# Reading side-chain swaps in a minibinder against a VRR-NUC domain protein

The target is a bacterial VRR-NUC domain-containing protein, possibly just one domain of it: MTEQKIQKRILRFLKDIGAYPAKIVTGNRAGIPDILACVNGRFVAIEVKVPGKEATKLQDLHLQRIKEAGGVAFVAHGADEVREALMKAGLI

The starting design is an 86-residue minibinder: MIYWREGKSSNGELLDLTVKLENEKVYVDTDPAGESPSWEEFNDSSAALEYVKKKFPNEDVIIGGVPVEEFFNLPYEEMVKVFRSQ

The two are predicted to dock like this:
Amino acid sequence: MTEQKIQKRILRFLKDIGAYPAKIVTGNRAGIPDILACVNGRFVAIEVKVPGKEATKLQDLHLQRIKEAGGVAFVAHGADEVREALMKAGLI
Amino acid sequence: MIYWREGKSSNGELLDLTVKLENEKVYVDTDPAGESPSWEEFNDSSAALEYVKKKFPNEDVIIGGVPVEEFFNLPYEEMVKVFRSQ
Repeated sequence: MTEQKIQKRILRFLKDIGAYPAKIVTGNRAGIPDILACVNGRFVAIEVKVPGKEATKLQDLHLQRIKEAGGVAFVAHGADEVREALMKAGLI
Repeated sequence: MIYWREGKSSNGELLDLTVKLENEKVYVDTDPAGESPSWEEFNDSSAALEYVKKKFPNEDVIIGGVPVEEFFNLPYEEMVKVFRSQ
């Protein structure tokens, strides 16, 4: 399963639950998460990795900064992990 | 509530399979990475099982941590309990 295919499944899941997701594809942004979404008014950021891969230090810094600013930010390897993270945050 | 799960093989690999429960119906999507929704609706769990087995004939399919044959043999309320448990 490719990272791109996992991203597409996550985007489909987010749309299905009524979120407003966007995939970030610009080349002028270093290390920002792959998917940003508004979920029930909350800023959510998702770094997508295939199983066995980790976020880079820069990616982790962005996730941490988003969390410090009050957002929900995490690494996911599938849409079930996104669902779990959103449930834990009380957003669904 | 969100009653939604990705299908996996018995070795934990993701399959191109998602199952949703809504309004006492089972929905199956075998193209979850596609641009458009491709949900197939089932009122009958044995039809849903047949559909999944046809799409994944050589896979030990797991949904919500339960083998697909066992899962689709549950009443709807028990399927919901499976999807609610983590």

The site on the target is mostly helical. Lys5, Lys8, Arg9, Arg12 and Arg83 supply positive charge, Asp16 and Asp80 negative charge, and Phe13, Ile17, Ala79 and Met87 nonpolar surface. Loops contribute Met1, His77, Gly78 and Ile92.

Every structure and outcome here comes from computation, not measurement. Each design makes one or more swaps in the baseline, the best binder so far, and is compared with it.

## 1. p.Ile2Val

The p.Ile2Val variant is predicted to bind about as well as the baseline. Binder Ile2, in a loop, rests against target Ile17 and Ile92. Valine, one carbon shorter, reaches only Ile17, so the Ile92 contact seems dispensable. The baseline keeps isoleucine.

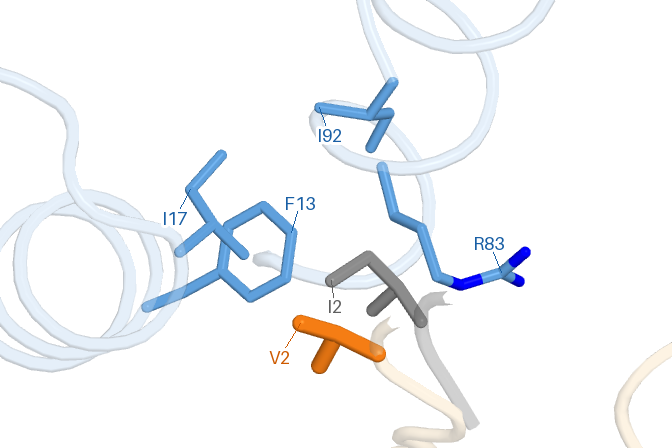
The p.Ile2Val swap, with the old side chain gray, the new one orange, and target Phe13, Ile17, Arg83 and Ile92 blue. In every panel, a dashed line is a polar contact in that particular model; the text goes by what most predictions agree on, which may be fewer bonds.

## 2. p.Trp39Arg

With p.Trp39Arg, predicted binding goes down. The binder's loop residue Trp39 only grazes target Asp16. Arginine could in principle pair with that acid, but the variant has no reliable modelled placement on the target. Such a faint contact does not explain the loss; perhaps the large ring supports the binder's own structure. Trp39 stays.

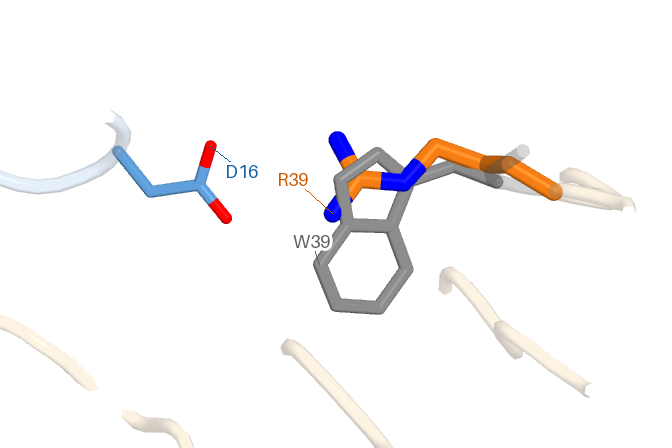
The p.Trp39Arg swap near target Asp16, overlaid on the baseline pose.

## 3. p.Arg5Leu

Modelled binding with p.Arg5Leu worsens. Arg5, on the binder's first strand, lies against target Arg83 despite their shared positive charge. Leucine removes that repulsion but merely brushes target Asp80 and Arg83. The long arginine's packing may be worth more than its charge costs, and it is retained.

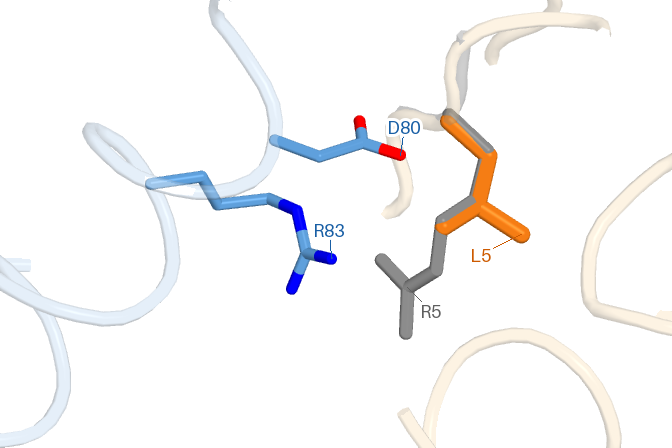
The p.Arg5Leu swap beside target Asp80 and Arg83.

## 4. p.Asp31Asn

Compared with the baseline, the binder carrying p.Asp31Asn shows a predicted gain in affinity. This binder loop residue hydrogen-bonds to target Arg12 through its backbone both before and after. The swap trades a carboxylate for a neutral amide of similar shape, and the unchanged contact does not account for the gain. Asn31 joins the baseline.

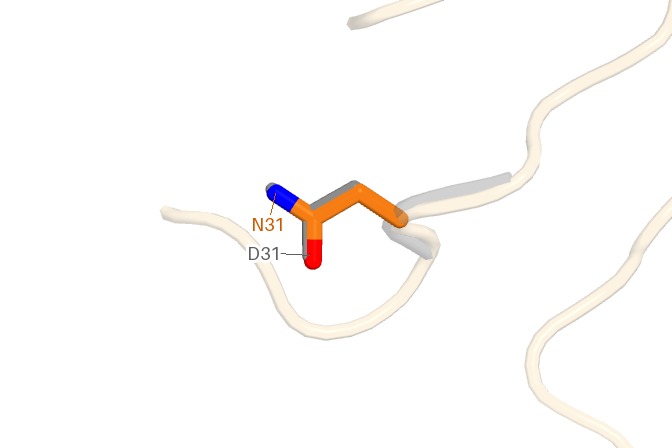
The p.Asp31Asn swap, with no target residue near enough to draw.

## 5. p.Trp4Phe

Following p.Trp4Phe, computed binding is enhanced. On the binder's first strand, Trp4 sits against target Phe13, Ala79 and Asp80, and its backbone hydrogen-bonds to Arg83. Phenylalanine keeps all of these except Asp80, while binder Glu6 stops packing against target Arg9. Fewer contacts need not mean a poorer interface: the smaller ring may simply fit the nonpolar patch more comfortably. Phe4 is carried forward.

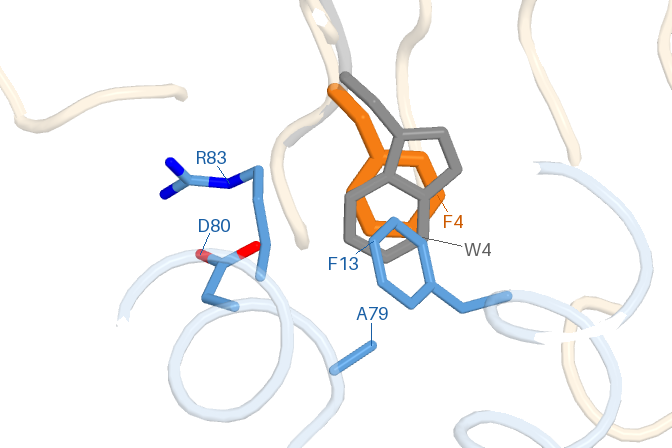
The p.Trp4Phe swap among target Phe13, Ala79, Asp80 and Arg83.

## 6. p.Ile2Lys

The p.Ile2Lys variant looks neither better nor worse than the baseline in the predictions. Charged, flexible lysine gives up the binder's contacts with target Ile17 and Ile92 and finds no lasting replacement. Together with the valine result, this suggests that position 2 touches the target without contributing much. Ile2 remains.

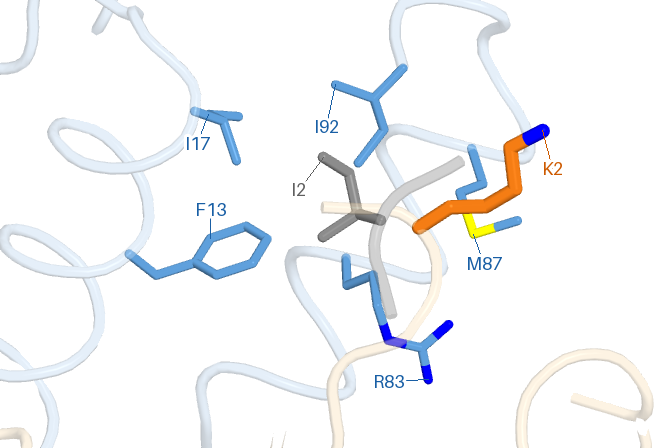
The p.Ile2Lys swap with target Phe13, Ile17, Arg83, Met87 and Ile92.

## 7. p.Glu6Leu

Under p.Glu6Leu, predicted binding falls steeply. Glu6, on the binder's first strand, forms a salt bridge with target Arg9, nestles against Gly78, Ala79 and Asp80, and hydrogen-bonds to the backbone of the last two. Its own backbone also bonds to Asp80.

Leucine offers neither charge nor side-chain hydrogen bonds, and the variant finds no dependable binding pose. The carboxylate's network apparently outweighs any repulsion from target Asp80. Glu6 is kept.

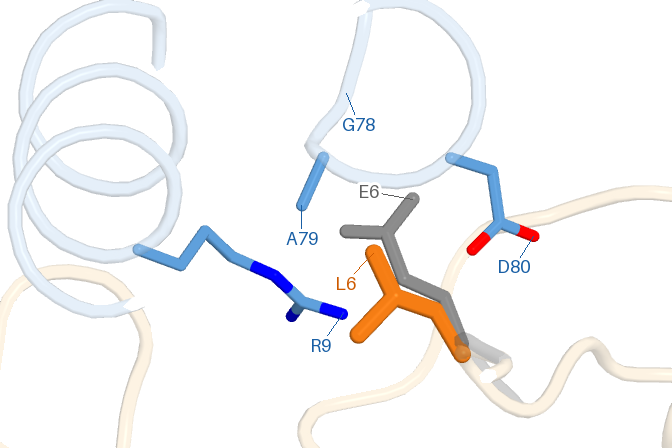
The p.Glu6Leu swap, superimposed on the baseline pose by target Arg9, Gly78, Ala79 and Asp80.

## 8. p.Met1Val/p.Pro37Phe

Predicted binding with p.Met1Val/p.Pro37Phe holds roughly level. Both binder positions lie in loops. Met1 skims target Met87, and valine makes no consistent contact. Pro37 hardly reaches target Arg12, whereas phenylalanine spreads against Arg9, Arg12, Phe13 and Asp16.

Elsewhere, binder Thr18 gains packing with target Arg9, Lys20 a salt bridge to target Asp16, and Ala33 a backbone hydrogen bond to Arg12. However, binder Arg5 and Pro32 lose their packing against target Arg83 and Arg9, respectively, and binder Asp29 loses its salt bridge to Arg12. Gains and losses may cancel, though the swaps cannot be judged separately. Neither is adopted.

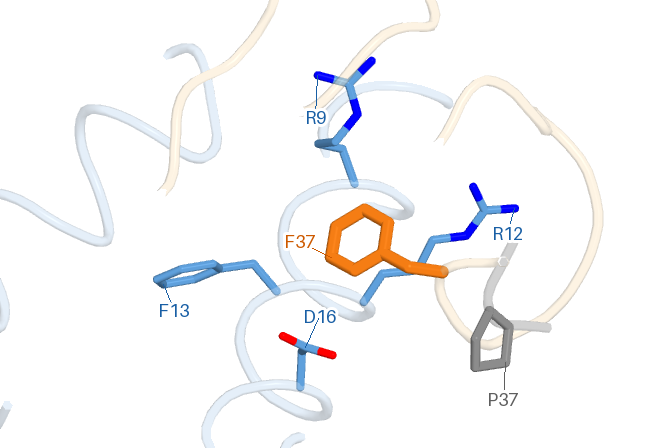
The p.Pro37Phe swap with target Arg9, Arg12, Phe13 and Asp16.

## 9. p.Gln86Asn

Relative to the baseline, p.Gln86Asn shows essentially no change in computed affinity. Gln86, the binder's final residue, makes a backbone hydrogen bond to target Arg83. The shorter asparagine lacks this bond and only glances off target Glu84. A bond from a chain end, which is often mobile, may count for little. The baseline is unchanged.

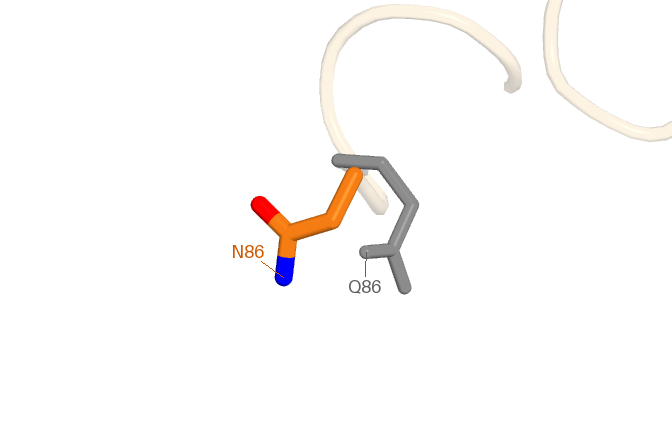
The p.Gln86Asn swap, with no target residue within drawing range.

## 10. p.Asp16Asn

Following p.Asp16Asn, predicted binding is sharply reduced. The binder's Asp16, in a loop, forms salt bridges with both Lys5 and Arg9 of the target. Asparagine preserves the shape but removes the charge, and no trustworthy pose emerges. The same substitution is favored at binder position 31, where the contact runs through the backbone; here the negative charge itself appears to be needed. Binder Asp16 stays.

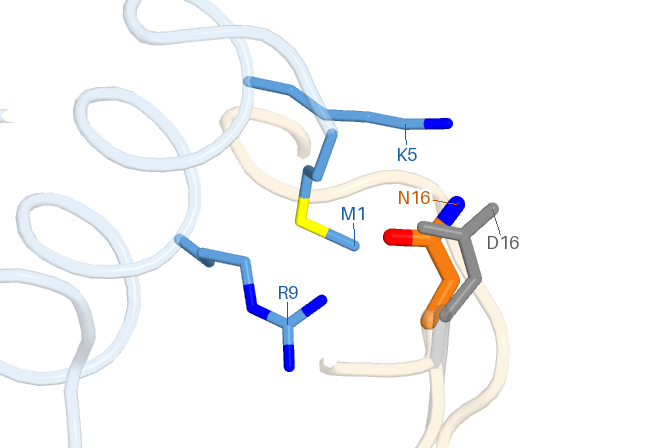
The p.Asp16Asn swap, placed on the baseline pose near target Met1, Lys5 and Arg9.

## 11. p.Ser36Glu/p.Tyr51Phe

The p.Ser36Glu/p.Tyr51Phe variant is predicted to be a better binder than the baseline. Binder loop position 36 keeps its backbone hydrogen bond to target Arg12. Position 51, in the binder's first helix, loses a hydroxyl and has no persistent target contact in either form.

The contacts leave the gain unexplained. Added negative charge might suit the basic site, or phenylalanine might sit better within the binder, but neither swap is tested alone. Both enter the baseline.

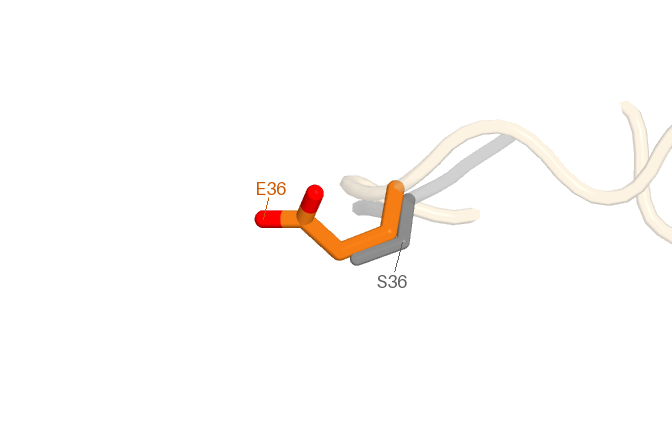
The p.Ser36Glu swap, which has no target residue close enough to show.

## 12. p.Thr18Asp

With p.Thr18Asp, expected binding goes down. Thr18, on the binder's second strand, only just meets target Arg9, and aspartate turns this into a salt bridge. Binder Lys20 also gains a salt bridge to target Asp16, and binder Pro32 a backbone hydrogen bond to Arg12.

These added contacts do not explain a loss. Aspartate generally suits strands less well than threonine, and it may crowd binder Glu6 and Asp16, the acids already paired with target Arg9. Thr18 is retained.

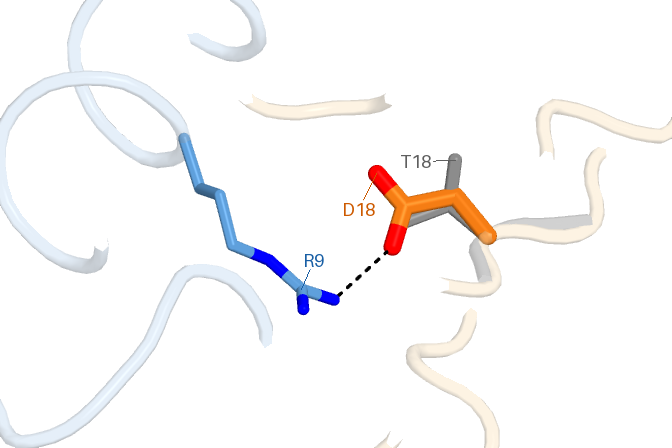
The p.Thr18Asp swap next to target Arg9.

## 13. p.Leu17Arg

Modelled binding with p.Leu17Arg worsens greatly. Leu17, in a binder loop, has only marginal contact with target Arg9, yet the arginine variant cannot be placed with any certainty. A long, positive side chain here plausibly repels Arg9 or disturbs the salt bridges of neighboring binder Asp16. The swap is dropped.

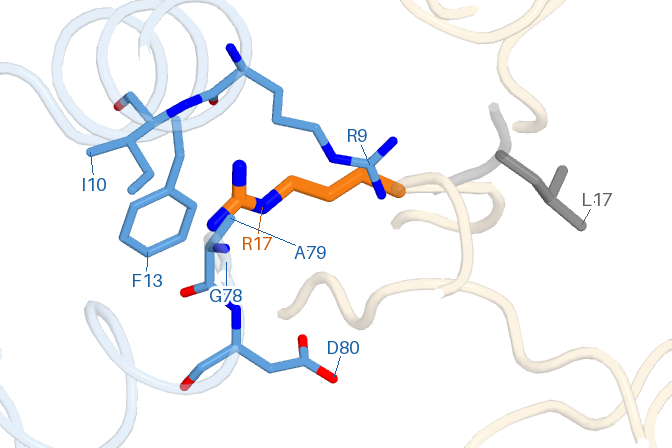
The p.Leu17Arg swap, overlaid on the baseline pose with target Arg9, Ile10, Phe13, Gly78, Ala79 and Asp80.

## 14. p.Phe4Met

Against the baseline, the binder carrying p.Phe4Met shows a predicted loss of affinity. Binder Phe4 now lies against target Phe13, Ala79 and Arg83, with its backbone hydrogen-bonded to Arg83. Methionine retains only the Phe13 contact. Hydrophobicity alone seems insufficient, as a flexible chain covers this patch less well than a flat ring. Phe4 stays.

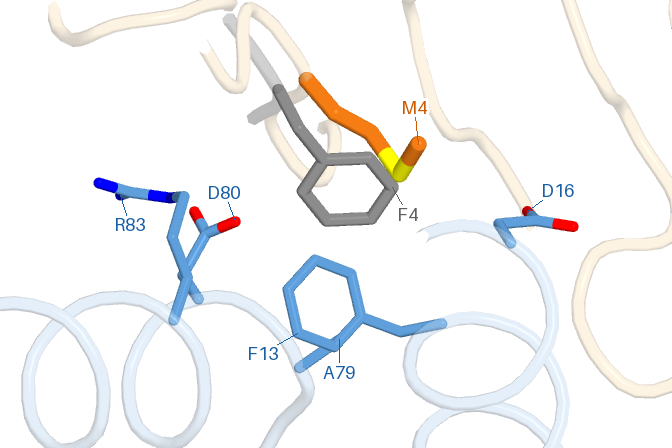
The p.Phe4Met swap among target Phe13, Asp16, Ala79, Asp80 and Arg83.

## 15. p.Glu6Lys/p.Leu14Phe

Following p.Glu6Lys/p.Leu14Phe, computed binding is severely reduced. Lysine reverses the charge with which binder Glu6 engages target Arg9, and cannot accept hydrogen bonds from the backbone of Ala79 and Asp80. Phenylalanine enlarges binder Leu14, a loop residue resting on target Met1. No credible pose results. Given p.Glu6Leu, losing the glutamate could be enough, but the effect of Phe14 remains unknown. Neither swap is kept.

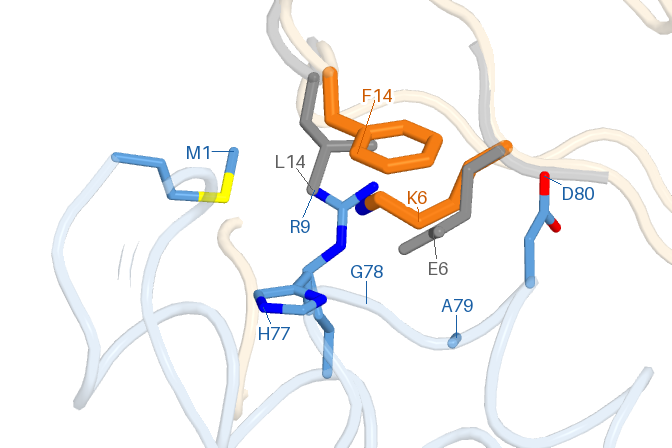
The p.Glu6Lys/p.Leu14Phe swaps, set on the baseline pose with target Met1, Arg9, His77, Gly78, Ala79 and Asp80.

## 16. p.Asp16Glu/p.Pro32Tyr

The p.Asp16Glu/p.Pro32Tyr variant looks like a much worse binder in the predictions. Glutamate keeps the charge that binder Asp16 presents to target Lys5 and Arg9 but extends it by one carbon. Tyrosine replaces the compact, rigid Pro32, a binder loop residue lying against target Arg9. The modelled pose becomes unreliable. Misplaced charge, a disrupted loop or both could be responsible, and both swaps are discarded.

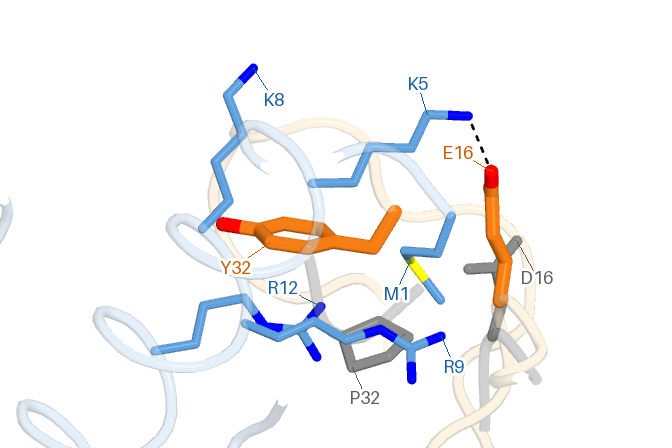
The p.Asp16Glu/p.Pro32Tyr swaps with target Met1, Lys5, Lys8, Arg9 and Arg12.

## 17. p.Phe4Gln

With p.Phe4Gln, predicted binding drops heavily. Glutamine puts a polar amide where the binder's ring covers target Phe13, Ala79 and Arg83, and the variant has no convincing pose. The order at position 4, phenylalanine ahead of tryptophan and methionine with glutamine far behind, suggests a preference for a modestly sized aromatic ring. The baseline keeps Phe4.

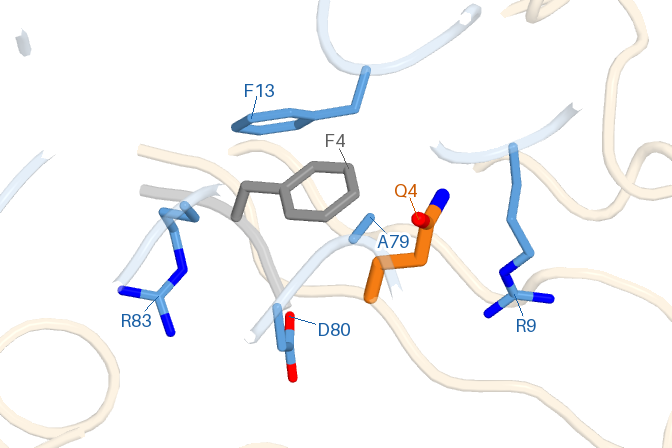
The p.Phe4Gln swap, superimposed on the baseline pose by target Arg9, Phe13, Ala79, Asp80 and Arg83.

## The resulting design and what the target favors

The best design overall is the one from design 11, carrying p.Trp4Phe/p.Asp31Asn/p.Ser36Glu/p.Tyr51Phe. It is predicted to bind far better than the starting design, with a confidently modelled interface.

Its sequence is: MIYFREGKSSNGELLDLTVKLENEKVYVDTNPAGEEPSWEEFNDSSAALEFVKKKFPNEDVIIGGVPVEEFFNLPYEEMVKVFRSQ

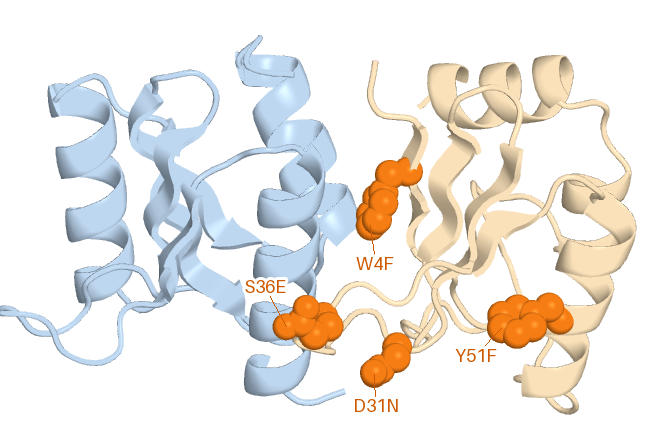
The whole final complex, with the target pale blue, the binder pale orange, and side chains that differ from the start as orange spheres.

The predictions favor three main anchors on the binder. Position 4 wants phenylalanine against target Phe13, Ala79 and Arg83. Position 6 wants glutamate, bridging to target Arg9 and bonding to the backbone of Ala79 and Asp80. Position 16 wants aspartate, paired with target Lys5 and Arg9.

Around them, binder Arg5 is preferred to leucine beside target Arg83. Target Arg12 is held by a salt bridge from binder Asp29 and by backbone hydrogen bonds from Asn31, Gly34 and Glu36. Asparagine is favored over aspartate at 31, while Glu36 and Phe51 are supported only as a pair. Binder positions 2 and 86 tolerate the swaps tried.

The predictions argue against removing the charge at binder positions 6 or 16, putting a flexible or polar chain at 4, and introducing arginine at 17 or 39. They also disfavor aspartate at 18: even on this basic surface, an extra salt bridge does not guarantee better predicted binding.